Biochemist: The target is the putative transcriptional regulatory protein pdtaR from Rhodobacterales: MVSAQGDSRADDTRNTSRPTRVLVVEDEALIGMDLVMTLESWGYVADGPHKNCDQAISALTSFEPDIGILDVNLGRDKTSRPIATEMSRLEIPYLFLTGYSASQTAEDDVLRHAPLLGKPVNHMELRRALLDLVPDRSD

The starting nanobody, numbered sequentially like the target, is: QVQLQESGGGLVQAGGSLRLSCAASGSRISGYNTTWYRQAPGKQREWVATMFMLGEILYASSVEGRFTLSRDNAKNTVYLQMNSLKPEDTAVYYCNLVRLNRDYWGQGTQVTVSS

In silico complex, binder last:
């Protein structure tokens, strides 16, 4: 007779794995919702999608993200530069998503400050970038 | 501390080629966006090309098709291959590494293209 229930060990876990909080800034709803669901499937807490910088900047206080995923273009010639600038000032890491290599990178130096991923987003590359950028990975 | 050493500059005839190197120490270069800028005397610093840490590469329109970025992770070095050089490419070329708020610059290497 085998008693294979070996779960009597209490979870003595110093909970060292608080979920990383990810701000998502994306004006296209289907893309943004796909990102949020993907992040949540990886164990992150996601806030968004935020369609514009005003909403995203408000979330810096209310959500307190650890990291941001920022679409470069937010429609109607608007960009995520304002939220990227504020996140840089607050020393919150972020990366950009872009749908095309646009000539605006020659005129907009803010894109050169952060990692950049092309759309459609490769999930393996995104996950690796997030793990690399999280501040608690100083080892 | 991240330190950058540019090399490979010099004097070259128009139509010629040079390869600039940006060698990093103190951190892995692949963990940064690597940008080349150039500055001619009396002019503003001009963006030339960027290799983003995740693999995207962008070039200024004035150099696209003539300049190529590449990276050798084993040597911790980014290269700028410059072909079909023109006198207007004459400048001091600077390597810059950026990862968000971490921003490092080399001392620059002179490129002079004679006509």
């Amino acid at each position: 007779m085998v008693s294979a229930q070996g779960d009597s060990r209490a979870d003595d876990t110093r909970n060292t794995s608080r979920p990383t909080r990810v701000l998502v800034v994306e004006d296209e709803a289907l893309i943004g919702m796909d990102l949020v669901m993907t992040l949540e499937s990886w164990g992150y807490v996601a806030d968004g999608p935020h369609k514009n910088c005003d909403q995203a900047i408000s979330a810096l206080t209310s959500f307190e993200p650890d990291i941001g995923i920022l679409d470069v273009n937010l429609g109607r010639d608007k960009t995520s530069r304002p939220i990227a600038t504020e996140m840089s000032r607050l020393e919150i890491p972020y990366l950009f998503l872009t749908g095309y290599s646009a000539s605006q990178t020659a005129e907009d130096d803010v894109l050169r400050h952060a990692p950049l991923l092309g759309k459609p987003v490769n999930h393996m590359e995104l996950r690796r970038a997030l793990l690399d950028l999280v501040p608690d990975r100083s080892d | 501390q991240v330190q950058l050493q540019e090399s490979g500059g010099g004097l070259v005839q128009a139509g010629g080629s040079l390869r600039l190197s940006c060698a990093a120490s103190g951190s892995r270069i692949s963990g940064y966006n690597t940008t080349w800028y150039r500055q001619a005397p009396g002019k503003q610093r001009e963006w030339v090309a960027t290799m983003f840490m995740l693999g995207e590469i962008l070039y200024a329109s004035s150099v696209e098709g003539r300049f190529t970025l590449s990276r050798d992770n084993a040597k911790n070095t980014v290269y700028l291959q410059m072909n079909s050089l023109k006198p207007e490419d004459t400048a001091v070329y600077y390597c810059n590494l950026v990862r968000l708020n971490r921003d490092y610059w080399g001392q620059g290497t002179q490129v002079t293209v004679s006509s």

Structural biologist: All structures and outcomes here are computed predictions, untested by experiment.

Biochemist: The first candidate combines N33K in CDR1, T50S in CDR2 and L100Y in CDR3. What happens?

Structural biologist: It gives a large predicted loss. Originally, N33 hydrogen-bonds to the target's backbone at R112 and A114, T50 grazes R112, and L100 rests against target P93, Y94 and A114. The mutant has no reliable pose, so no single mutation can be blamed.

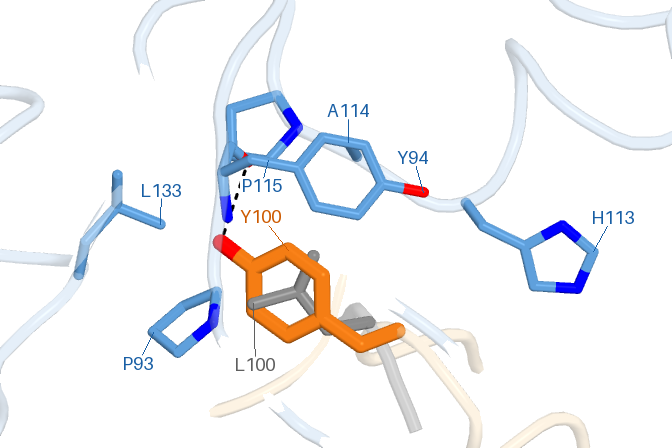
L100Y beside target P93, Y94 and A114, with the old side chain gray, the new one orange and target residues blue. In every panel, a dashed line is a polar contact in that particular model; some don't hold up in repeat predictions, and the text doesn't count them.

Biochemist: And L100Y alone?

Structural biologist: That is predicted to bind better and becomes the baseline. Tyrosine keeps leucine's packing and its backbone hydrogen bond with target H113, while reaching target P115 and hydrogen-bonding to Y94's backbone. These additions seem to outweigh the binder's R99 losing its salt bridge and hydrogen bond to target D132. The earlier loss therefore probably involves N33K, T50S or both.

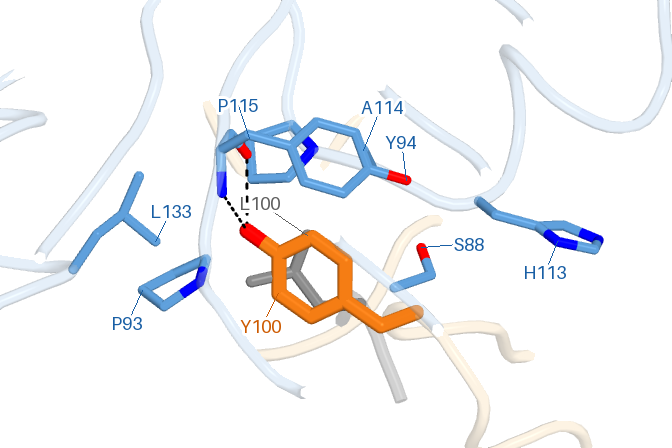
L100Y with target P93, Y94, H113 and P115.

Biochemist: What about T35E in CDR1, with M53Y and L58S in CDR2?

Structural biologist: The predicted effect is strongly negative. In the baseline, T35 skims target R112, M53 lies against P115, and L58 against A102 and A106. Adding charge, bulk and polarity together leaves no trustworthy pose to explain the result.

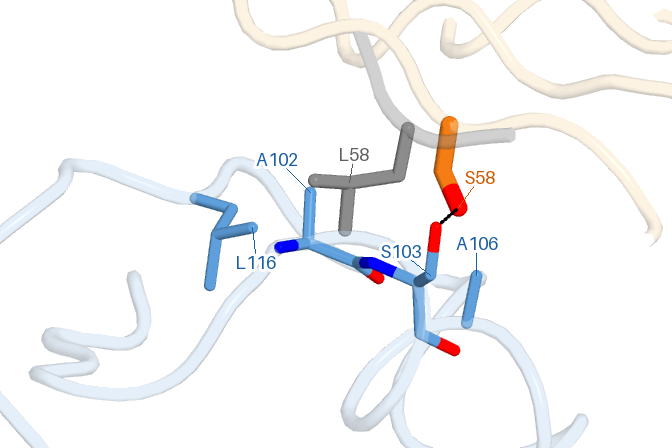
L58S near target A102 and A106.

Biochemist: Suppose we pair L54S in CDR2 with Y100G.

Structural biologist: It is predicted to bind far worse, again without a dependable pose. L54 normally covers target P115, L117 and A129, and Y100 the patch around P93. Shrinking both probably removes too much nonpolar contact.

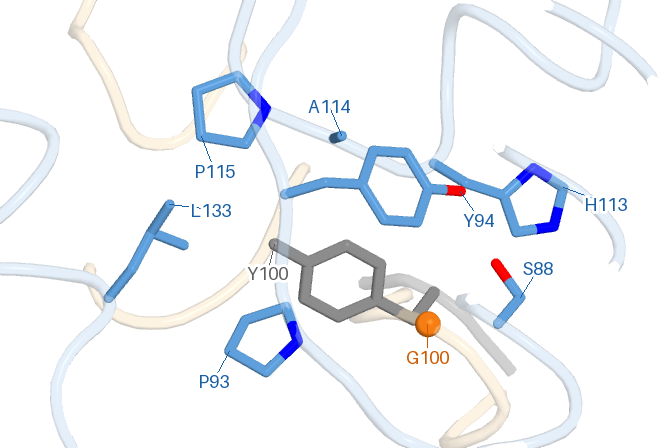
Y100G with target P93, Y94, A114 and P115.

Biochemist: How does E56Q, in CDR2, fare?

Structural biologist: The prediction is essentially unchanged, so the baseline stays. E56 leans on target L116 and L117 and hydrogen-bonds to G118's backbone, whereas glutamine only brushes them. That suggests glutamate's charge and hydrogen bond bring little net benefit.

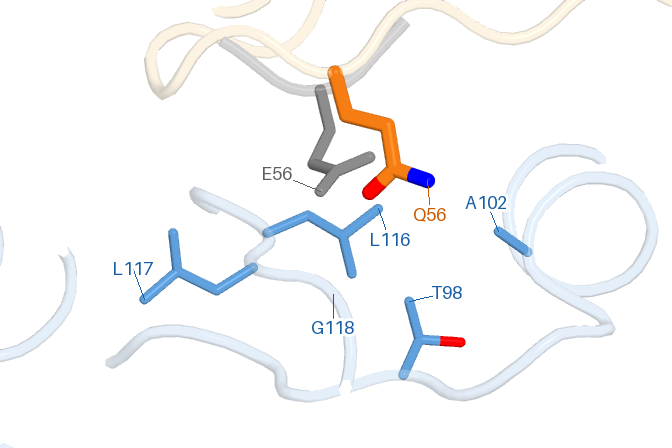
E56Q near target L116, L117 and G118.

Biochemist: And L54N by itself?

Structural biologist: That brings a large predicted loss. Asparagine keeps target P115 but gives up L117 and A129, and the binder's E56 slips off target L116. Asparagine is close to leucine in size, so its polarity is the likely problem on this greasy patch.

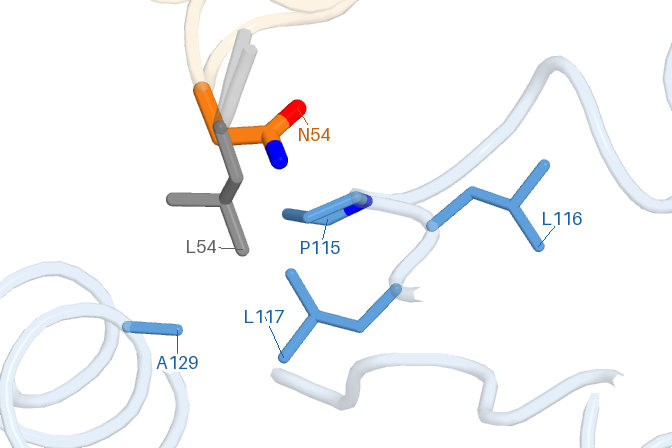
L54N with target P115, L117 and A129.

Biochemist: What do E56I and L58A do together?

Structural biologist: They give a predicted gain, and both join the baseline. I56 gives up the hydrogen bond to target G118 but sets a hydrophobic side chain against A102, L116 and L117. A58 keeps target A102 and releases A106, which the binder's F52 now touches, while the backbone of binder Y59 hydrogen-bonds to target S103. The loop may fit more snugly, though neither mutation can claim the credit alone.

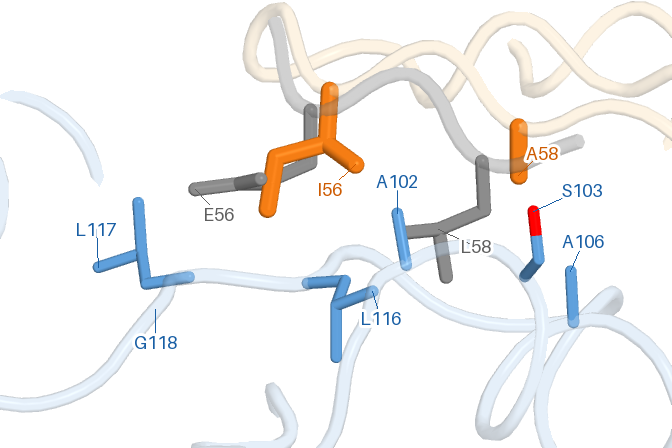
E56I and L58A with target A102, A106, L116 and L117.

Biochemist: Next is L54Y with I57L, also in CDR2.

Structural biologist: The predicted effect is neutral, and neither is kept. Y54 preserves leucine's three packing partners and adds a hydrogen bond to target D132, with no evident payoff. Position 57 only grazes target A102 either way.

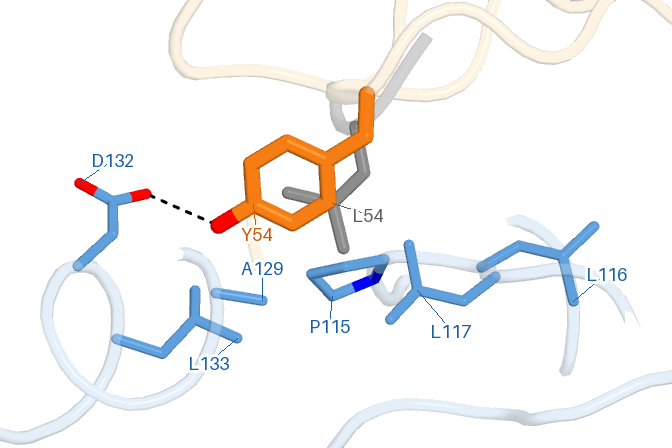
L54Y with target P115, L117, A129 and D132.

Biochemist: What about L54N and I56L, with N101Y in CDR3?

Structural biologist: This candidate is predicted to bind much worse. N54 trades its packing for a hydrogen bond to target L116's backbone, and L56 retains only L116. Y101 swaps a hydrogen bond to target S88's backbone for contact with E91, and binder Y100 loses its bond to target Y94. Given its earlier result, L54N is a plausible contributor.

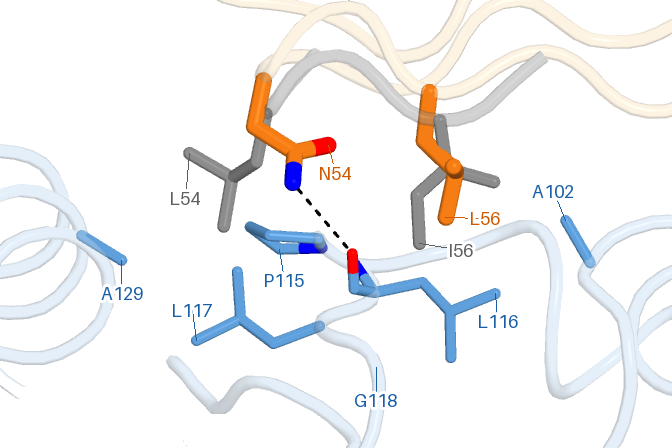
L54N and I56L near target P115, L116 and L117.

Biochemist: Does L54Y alone change anything?

Structural biologist: Predicted binding holds level, so the baseline stands. The ring covers leucine's patch, reaches target L133 and hydrogen-bonds to D132. That bond may only repay the cost of stripping water from the polar groups.

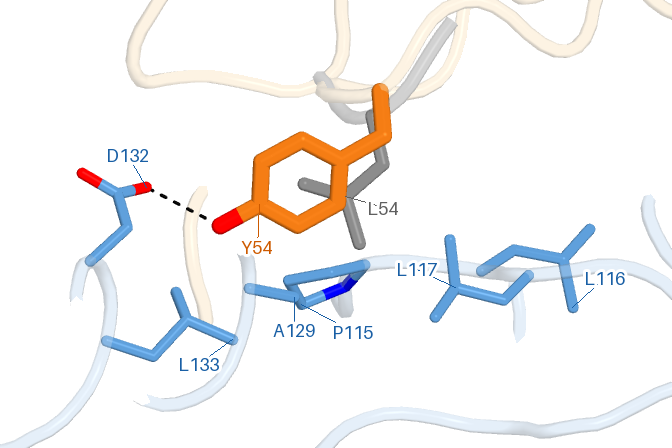
L54Y with target L117, D132 and L133.

Biochemist: And I57L alone?

Structural biologist: There is no appreciable predicted change, and it is set aside. Both isomers hardly reach target A102. A hydrogen bond appears between binder Y37 and target D109, without apparent benefit.

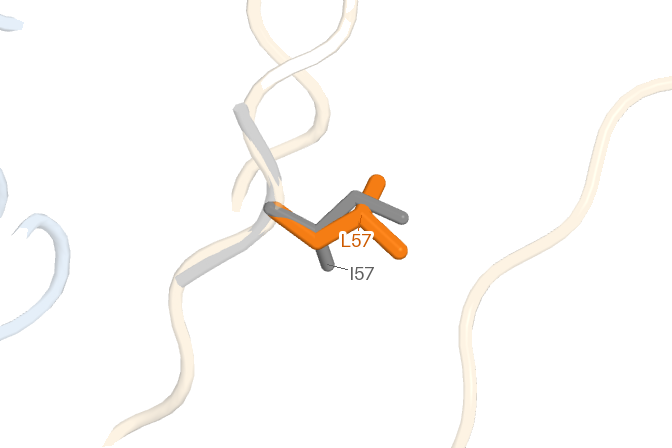
I57L, with no target residue close enough to be drawn.

Biochemist: What if R28T in CDR1 accompanies L54Y?

Structural biologist: It is predicted to bind about equally well, so the baseline remains. Neither arginine nor threonine at 28 makes lasting contact with the target. Y54 again covers the nonpolar patch and hydrogen-bonds to target D132.

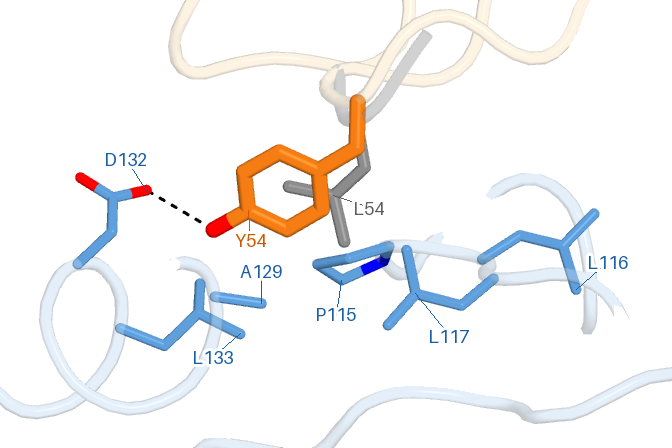
L54Y with target P115, A129, D132 and L133.

Biochemist: How about Y59D in CDR2, with V98E and Y100Q in CDR3?

Structural biologist: The predicted loss is large. D59 adds a hydrogen bond to target S103, E98 adds one to H113, and Q100 one to I92's backbone. But Q100 no longer packs against target A114 and P115, and binder L54 loses target A129. The extra polar bonds apparently cannot make up for the lost packing and added charges.

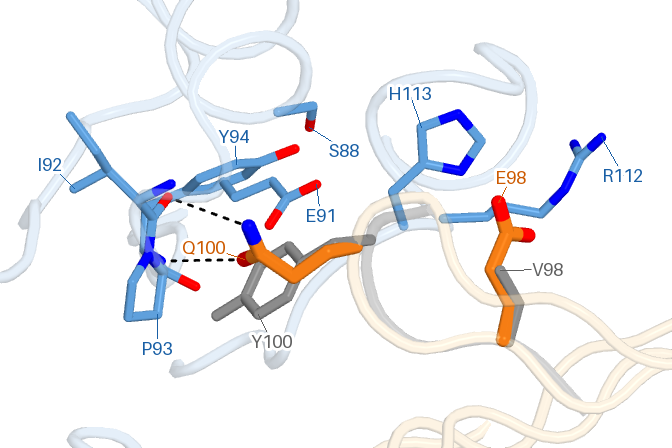
Y100Q and V98E with target I92, P93, Y94 and H113.

Biochemist: Take F52Y and A58Y in CDR2, plus N101L.

Structural biologist: The predicted effect is negative. Y52 exchanges target A106 for L111, Y58 spreads from A102 onto T105 and L116, and L101 touches S88 without asparagine's hydrogen bond. Binder Y37 leaves target R112, and binder Y59 loses its bond to S103. The extra bulk may displace the loop.

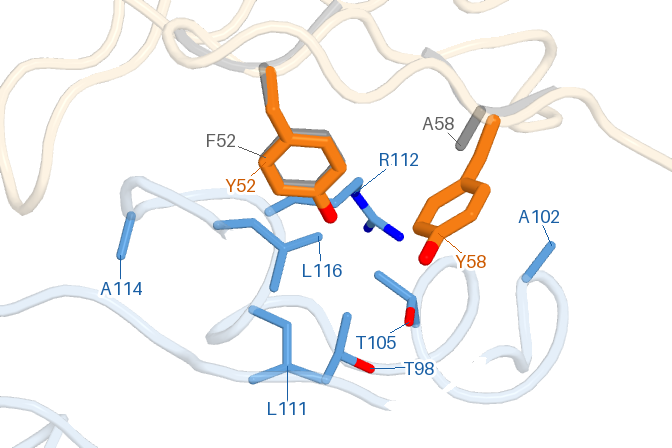
F52Y and A58Y with target A102, T105, L111 and L116.

Biochemist: And I57V, A58R and N101H?

Structural biologist: That combination is predicted to bind worse. V57 loses its faint contact, R58 shifts from target A102 to A106, and H101 keeps the bond to target S88. Binder Y59's bond to target S103 disappears again, hinting that a large residue at 58 interferes, though that mutation is not isolated.

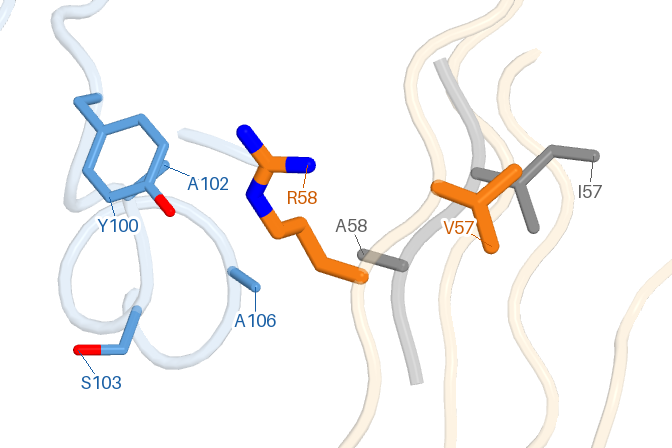
A58R and I57V near target A102, S103 and A106.

Biochemist: What happens with T35A, L54Y and I57L?

Structural biologist: There is a predicted gain, and all three enter the baseline. Y54 and L57 behave as before, and that pair was neutral, so T35A appears to make the difference in this setting. Alanine makes no steady target contact, where threonine grazed R112. Binder Y37 and W47 release target R112, while W47 gains target S103, binder T50 gains A106 and F52 gains T105. The smaller residue may let the binder settle against that helix.

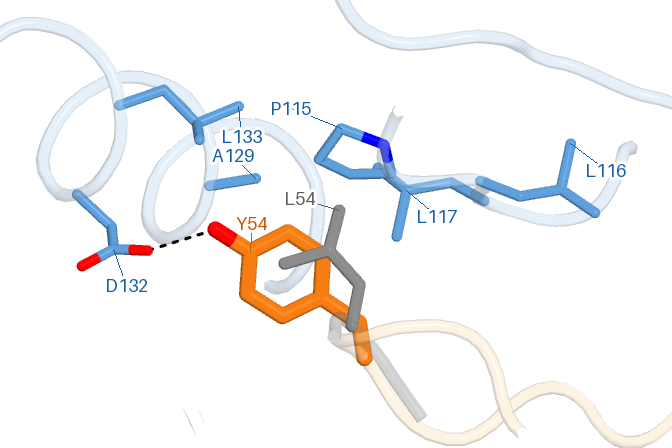
L54Y with target P115, L117, A129 and D132.

Biochemist: And Y54K?

Structural biologist: Lysine is predicted to bind worse and is not kept. It forms a salt bridge with target D132 and still touches L117 and A129, but loses P115. Covering the nonpolar patch seems to matter more than pairing charges.

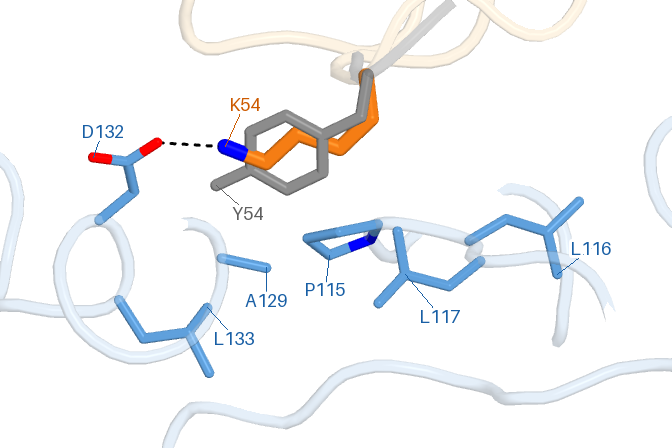
Y54K with target P115, L117, A129 and D132.

Biochemist: Which design comes out best overall?

Structural biologist: The one carrying T35A, L54Y, E56I, I57L, L58A and L100Y is predicted to bind far better than the start, with a confidently modelled interface.

Its sequence is: QVQLQESGGGLVQAGGSLRLSCAASGSRISGYNTAWYRQAPGKQREWVATMFMYGILAYASSVEGRFTLSRDNAKNTVYLQMNSLKPEDTAVYYCNLVRYNRDYWGQGTQVTVSS

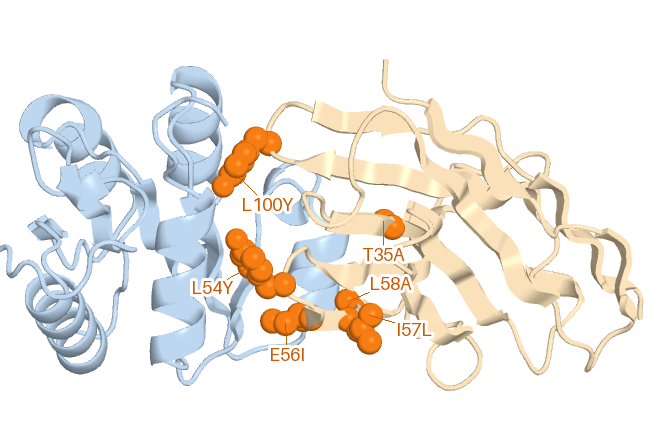
The whole final complex, with the target pale blue, the binder pale orange and side chains that differ from the start as orange spheres.

Biochemist: So what does this target want from a binder?

Structural biologist: The predictions favor nonpolar coverage of the target's P115 to L117 stretch and its surroundings. At binder position 100, they favor tyrosine, which packs and hydrogen-bonds. At 54, leucine and tyrosine serve about equally. Hydrophobic I56 paired with small A58 suits the surface by target L116 and A102, and alanine is favored at 35, while 28 and 57 tolerate the swaps tried.

In the final model, binder W47, T50 and F52 rest on the helix around target A106. Binder N33 hydrogen-bonds to the target backbone, while N96 and D103 engage target R112, though their individual contributions are untested.

The predictions argue against asparagine or lysine at 54 and, less certainly, against bulk at 58 or losing the ring at 100. Here, a new hydrogen bond or salt bridge is not expected to repay lost hydrophobic packing.